# Reading a Helical Interface on a SET-Domain Methyltransferase

## A methionine at the center

Start with a methionine. It sits on a helix of the target, exposed and greasy, and four different side chains of our starting binder rest against it. Much of this talk is about what surrounds that residue and which side chains the surface accepts.

The target is a SET domain-containing protein-lysine N-methyltransferase from Cyanobacteriota; enzymes of this family transfer methyl groups to lysine side chains. The binder is a 67-residue minibinder made of helices. Everything shown here, structures and outcomes alike, is computed by a model and not measured at the bench, so whether any of these designs really binds is unknown.

The target's sequence: MLQVQQTADGKGKRLTTTMPIPRDTAFHLIRQYRPATEKTYTSVQIDIDHSIEEFYLAHLNHSCEPNVIIDTTKLELRAIRDIAPGEDLTFFYPSTEWQMTQPFQCLCGATDCIGTVSGARDLPLNVLGEYFINQHIGAMAMEHLLGAQQLKTPIAV

The starting binder's sequence: DDPEIRRMEAYLAEAMREDPAFKEQYERYHRKFQQAWGGAPPEIAREAFRQFLQLMKIPLRAIEAGR

That methionine is the target's M142. The binder covers it with Y29 from helix 2 and with F52, L55 and M56 from helix 3. Nearby, binder W37 lies against the target's L145, A148 and Q149, and its side chain hydrogen-bonds to the backbone of L145. Binder K32 rests on L146, while I58, L60 and I63 reach the target's I133, G138 and A139.

Each round changes one or two binder residues and is compared with the baseline, the best design so far. Try guessing each result before I give it.

## The patch around M142

Round one pairs L55K with R67Y. Binder L55, in helix 3, is buried among the target's L125, A141, M142 and L145; R67, in the end loop, has no steady contact. Predicted binding is far weaker, and the baseline stays. The model no longer places the binder with confidence, so there are no new contacts to read. A likely reason is that lysine brings a charge into a greasy pocket, though R67Y came along and may share the blame.

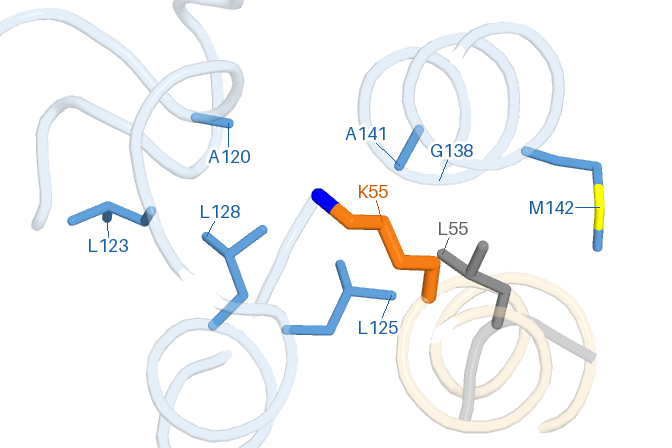
Close-up of L55K, with the old side chain in gray, the new one in orange and the target's A120, L123, L125, L128, G138, A141 and M142 in blue; the variant is laid onto the earlier design's pose. The close-ups each come from a single predicted structure, whose polar contacts are dashed; the text follows the consensus of the predictions, so the two can differ.

Round two makes two substitutions, Y29R in helix 2 and F52T in helix 3. Both original side chains sit on the target's M142. The modelled interface deteriorates badly, and we keep the baseline. Again the binder has no trustworthy placement. Both changes remove an aromatic ring from the methionine, which probably hurts, but the round can't say which loss matters more.

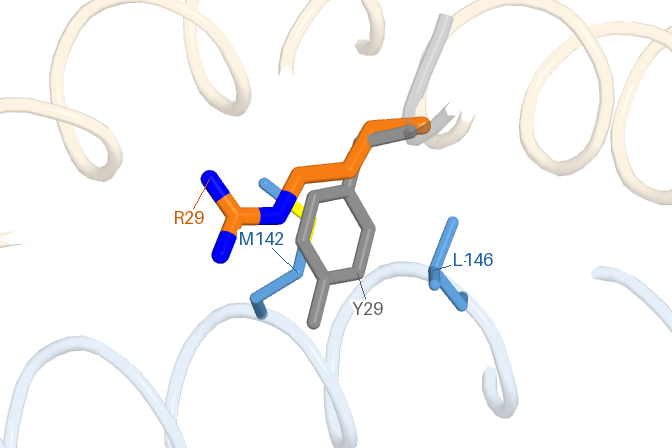
Close-up of Y29R beside the target's M142 and L146, with the variant laid onto the earlier design's pose.

## Helix 3, positions 54 and 58

Round three combines Q54M and I63K, both in helix 3. Q54 only grazes the target's L125 and N126, whereas I63 rests on A139. This time predicted affinity increases, and the double variant becomes the baseline. M54 now sits firmly against L125 and N126, K63 has no steady contact, and the whole pose shifts, bringing binder F33 onto the target's L146. Methionine is less polar than glutamine and probably suits L125 better, but with two substitutions and a moved pose, that credit is provisional.

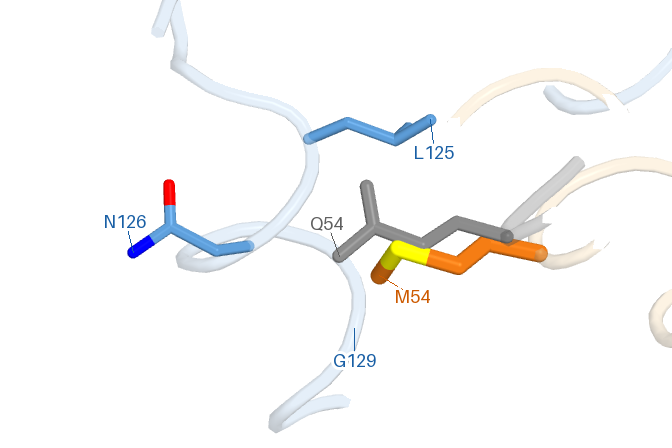
Close-up of Q54M with the target's L125, N126 and G129.

Round four is a single substitution, I58M. In the current baseline, I58 touches the target's I133 and G138. The change is expected to enhance affinity, and it is carried forward. M58 turns to a different pair of neighbors, the target's L125 and L128. Since nothing else was altered, the gain belongs to this position; methionine's longer, flexible chain may simply reach those leucines better.

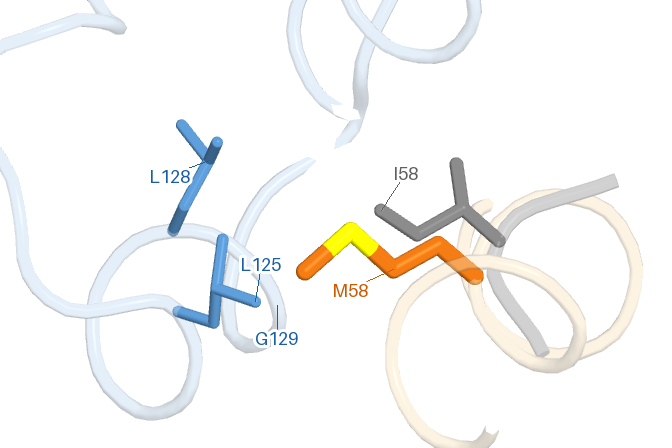
Close-up of I58M with the target's L125, L128 and G129, the old binder laid onto the new pose.

## Helix 2, from L145 to Q149

Round five tests W37K alone. W37 covers the target's L145, A148 and Q149, and its side chain also hydrogen-bonds to the backbone of L145. Predicted binding is much weaker, so the baseline holds. The binder settles into a different pose, in which K37 offers only a hydrogen bond from its own backbone to the target's Q150. Lysine has no broad aromatic face to replace the tryptophan's, and that is the likeliest cost.

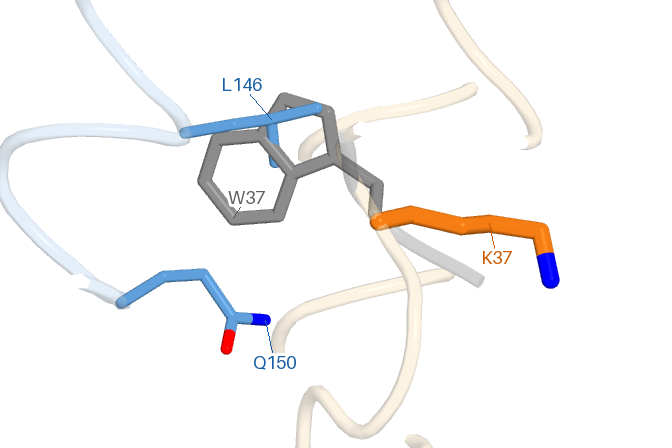
Close-up of W37K with the target's L146 and Q150, the old binder laid onto the new pose.

Round six introduces two large aromatics, A36F in helix 2 and A48W in helix 3. A36 rests on the target's L146, and A48 just brushes L145. The pair is expected to reduce affinity sharply, and it is dropped. The model finds no reliable arrangement for the complex. Perhaps there is too little room for so much bulk where alanines sat, but we can't tell which position objects.

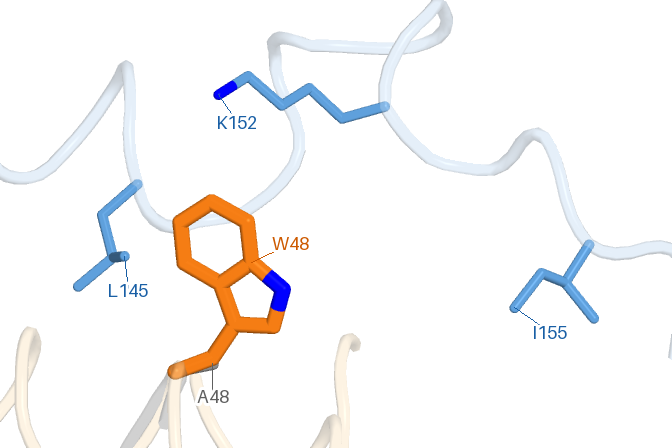
Close-up of A48W with the target's L145, K152 and I155.

Round seven joins F33W in helix 2 to Q51M in helix 3. F33 lies on the target's L146; Q51 touches L125, L145 and I155. Predicted affinity decreases by a wide margin, and the baseline is unchanged. M51 keeps all three of its neighbors, while W33 makes only faint contact with L145 and L146. The larger ring may fit poorly there, although losing glutamine's polar group could also contribute.

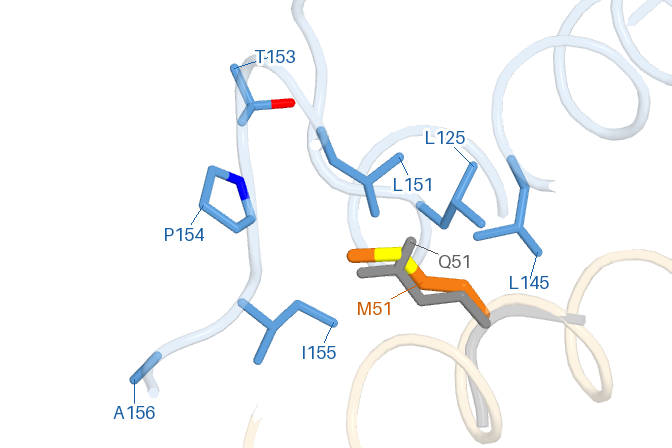
Close-up of Q51M with the target's L125, L145, L151, T153, P154, I155 and A156.

## Both helices beside M142

Round eight brings K32R in helix 2 and P59I in helix 3. K32 rests on the target's L146, and P59 has no steady contact. The modelled interface improves, and this pair becomes the new baseline. R32 stays on L146 and adds a salt bridge with the target's E143, while I59 covers G138 and M142. Elsewhere, binder A62 reaches Q135, A65 reaches F132, and the backbone of R67 hydrogen-bonds to K74. A new charge pair and a new greasy contact both plausibly help, and the round doesn't divide the credit.

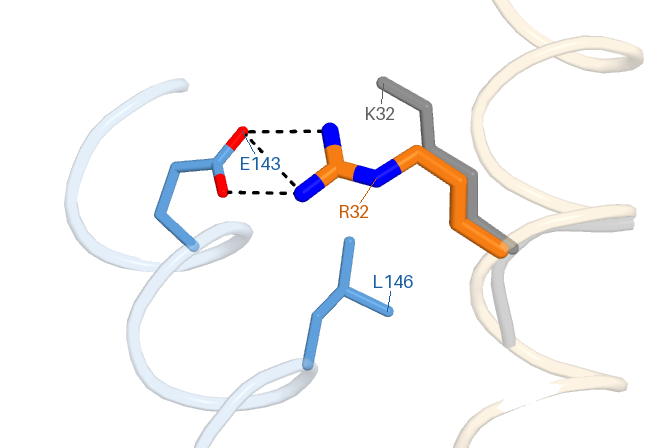
Close-up of K32R with the target's E143 and L146.

Round nine tries L55M with R61N, both in helix 3. L55 holds its place among the target's L125, A141, M142 and L145, and the side chain of R61 hydrogen-bonds to the backbone of G129. Predicted binding is far weaker, and the baseline stays. M55 touches the same four residues as before, but N61 has no steady contact. Binder Q51 also loses I155 and I59 loses M142, though A62 gains N134. Asparagine is shorter than arginine, so the missing hydrogen bond is a reasonable suspect, not a proven one.

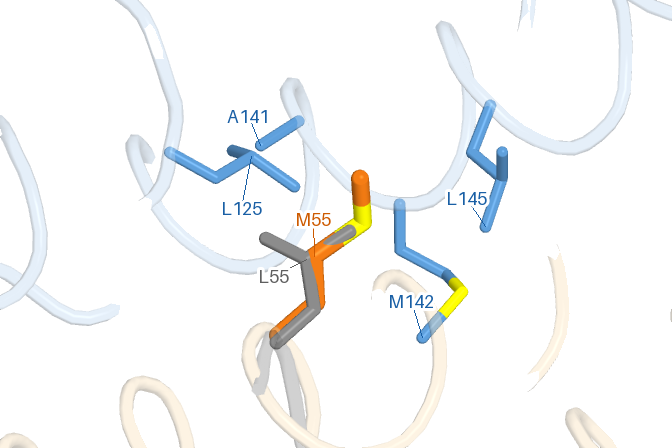
Close-up of L55M with the target's L125, A141, M142 and L145.

## The loop, and position 54 again

Round ten changes one loop residue, A40Y. A40 has no steady contact with the target. Predicted affinity is essentially unchanged, so the baseline is kept. Y40 does find a partner: it lies on the target's Q149 and its side chain hydrogen-bonds to that residue's backbone. The side chain of binder Q51 also gains a hydrogen bond to the backbone of A156. The contacts alone don't explain why these additions bring no predicted benefit.

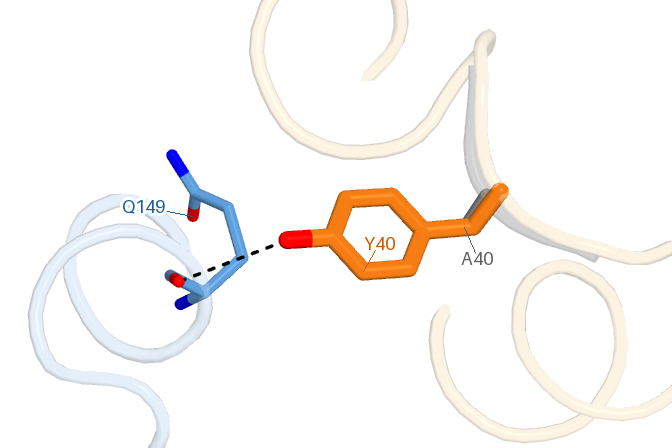
Close-up of A40Y with the target's Q149.

Round eleven returns to helix 3 with M54L. M54 sits against the target's L125 and N126. The modelled interface neither improves nor deteriorates appreciably, and M54 remains in the baseline. L54 meets the same two residues, while binder Q51 loses its contact with I155. Leucine and methionine are both greasy and similar in size, which may be why the swap matters so little.

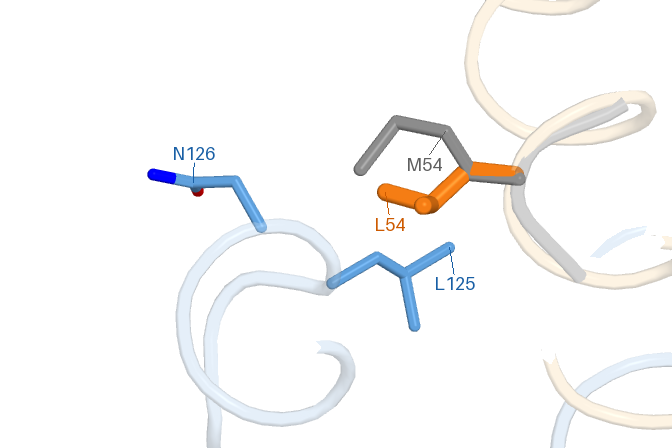
Close-up of M54L with the target's L125 and N126.

## M142 revisited

Round twelve couples Y29M in helix 2 with L55F in helix 3. In the baseline, Y29 rests on the target's M142 and L146, and L55 on L125, A141, M142 and L145. The result is a steep drop in predicted affinity, and neither change is kept. Confidence in the pose disappears too. One substitution removes a ring and the other adds one where leucine fitted, so either could be responsible.

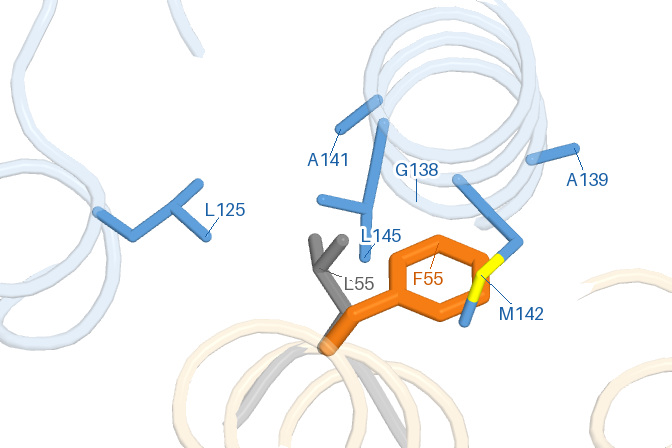
Close-up of L55F with the target's L125, G138, A139, A141, M142 and L145, the variant laid onto the earlier design's pose.

Round thirteen makes two changes in helix 2, Y29W and R32H. Y29 covers the target's M142 and L146; R32 pairs with E143 and also rests on L146. Predicted binding is weaker, though not drastically, and the baseline survives. W29 touches A139 and M142 but no longer L146. H32 keeps L146 and loses the salt bridge, and binder I59 comes away from M142. Histidine is less dependably charged than arginine, so the lost pairing with E143 may be part of the cost.

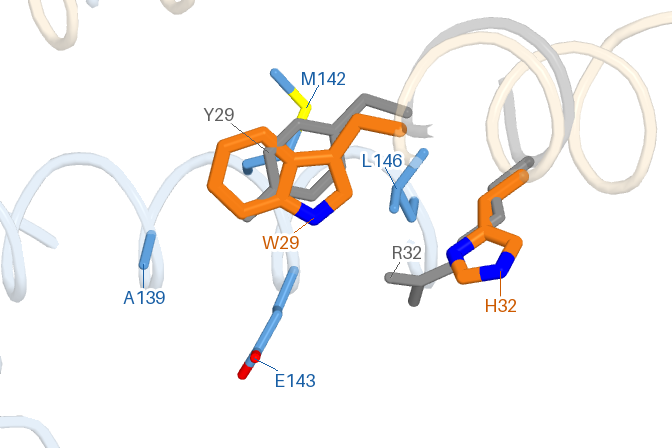
Close-up of Y29W and R32H with the target's A139, M142, E143 and L146.

Round fourteen is M56W alone, in helix 3. M56 sits on the target's M142. The substitution is expected to reduce affinity, and it goes no further. W56 still touches M142, and binder Y29 even gains a hydrogen bond to E143, so the contact pattern doesn't account for the loss. Tryptophan's extra bulk is a possible cause.

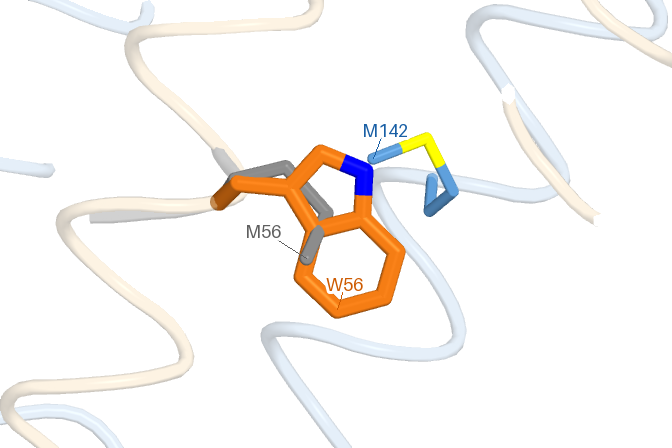
Close-up of M56W with the target's M142.

## The far end of helix 3

Round fifteen revisits position 58 with M58L. M58 now touches the target's L128, G129 and I133. Predicted affinity holds level, leaving the baseline as it was. L58 keeps G129 and I133 but gives up L128. The two side chains are alike in greasiness and size, so a near tie is unsurprising.

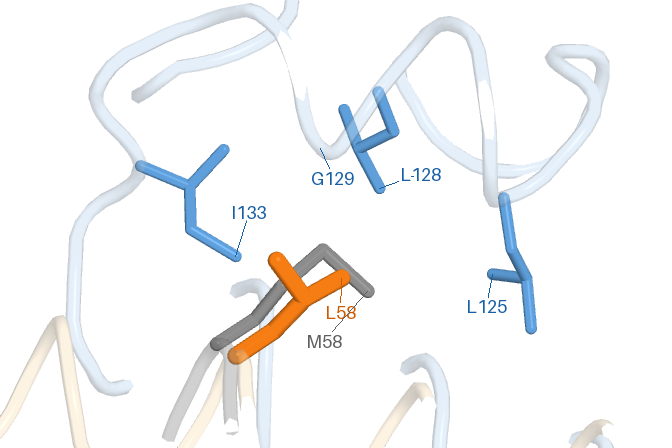
Close-up of M58L with the target's L125, L128, G129 and I133.

Round sixteen pairs E47N with A65G. E47 has no steady contact, while A65 rests on the target's F132. Predicted binding is about the same, and the baseline stands. N47 is as idle as E47 was. G65 gives up F132 but makes a hydrogen bond from its backbone to R78; binder A62 gains N134, and R67 loses K74. Contacts lost and gained may roughly cancel.

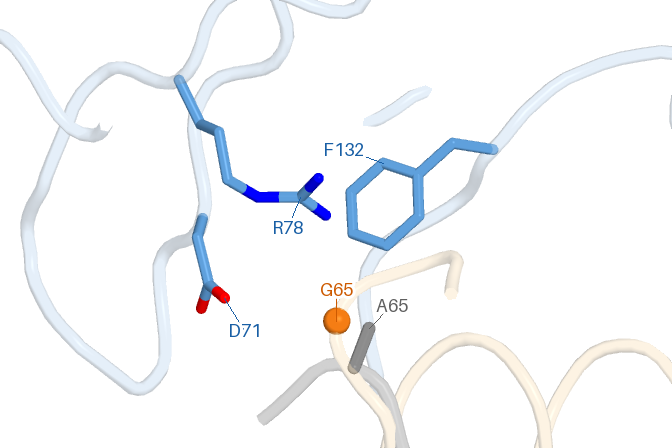
Close-up of A65G with the target's D71, R78 and F132.

## The design that comes out ahead

The best design is the baseline set in round eight. It carries Q54M, I63K, I58M, K32R and P59I, and its predicted binding is far stronger than the starting design's.

The best binder's sequence: DDPEIRRMEAYLAEAMREDPAFKEQYERYHRRFQQAWGGAPPEIAREAFRQFLMLMKMILRAKEAGR

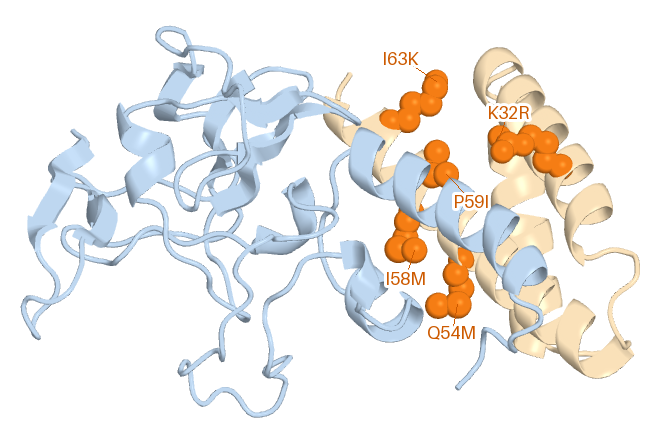
The whole final complex, with the target in pale blue, the binder in pale orange and the side chains that differ from the start as orange spheres.

## What this target wants from a binder

The predictions favor a greasy, well-fitted center around the target's M142. Keep leucine at binder position 55: lysine, methionine and phenylalanine all came with large predicted losses, though always alongside another change. Keep tyrosine at 29, where arginine, methionine and tryptophan fared worse, also in company. Phenylalanine at 52 looks worth keeping, with the same caution. Methionine at 56 is better supported, because tryptophan was tested there alone.

On helix 2, W37 has the clearest case: replacing it with lysine, by itself, is predicted to cost a great deal. Position 32 seems to want arginine, which can pair with the target's E143 while resting on L146. Phenylalanine at 33 appears preferable to tryptophan, but that test also changed Q51.

Along helix 3, positions 54 and 58 want medium-sized greasy side chains; methionine and leucine score alike at both. Isoleucine at 59 and arginine at 61 are sensible choices whose separate value is unproven.

Avoid placing charge in the pocket around position 55, and be wary of large aromatics at 36 and 48. Finally, don't count contacts as if each were a gain: the tyrosine at position 40 finds new partners without any predicted improvement.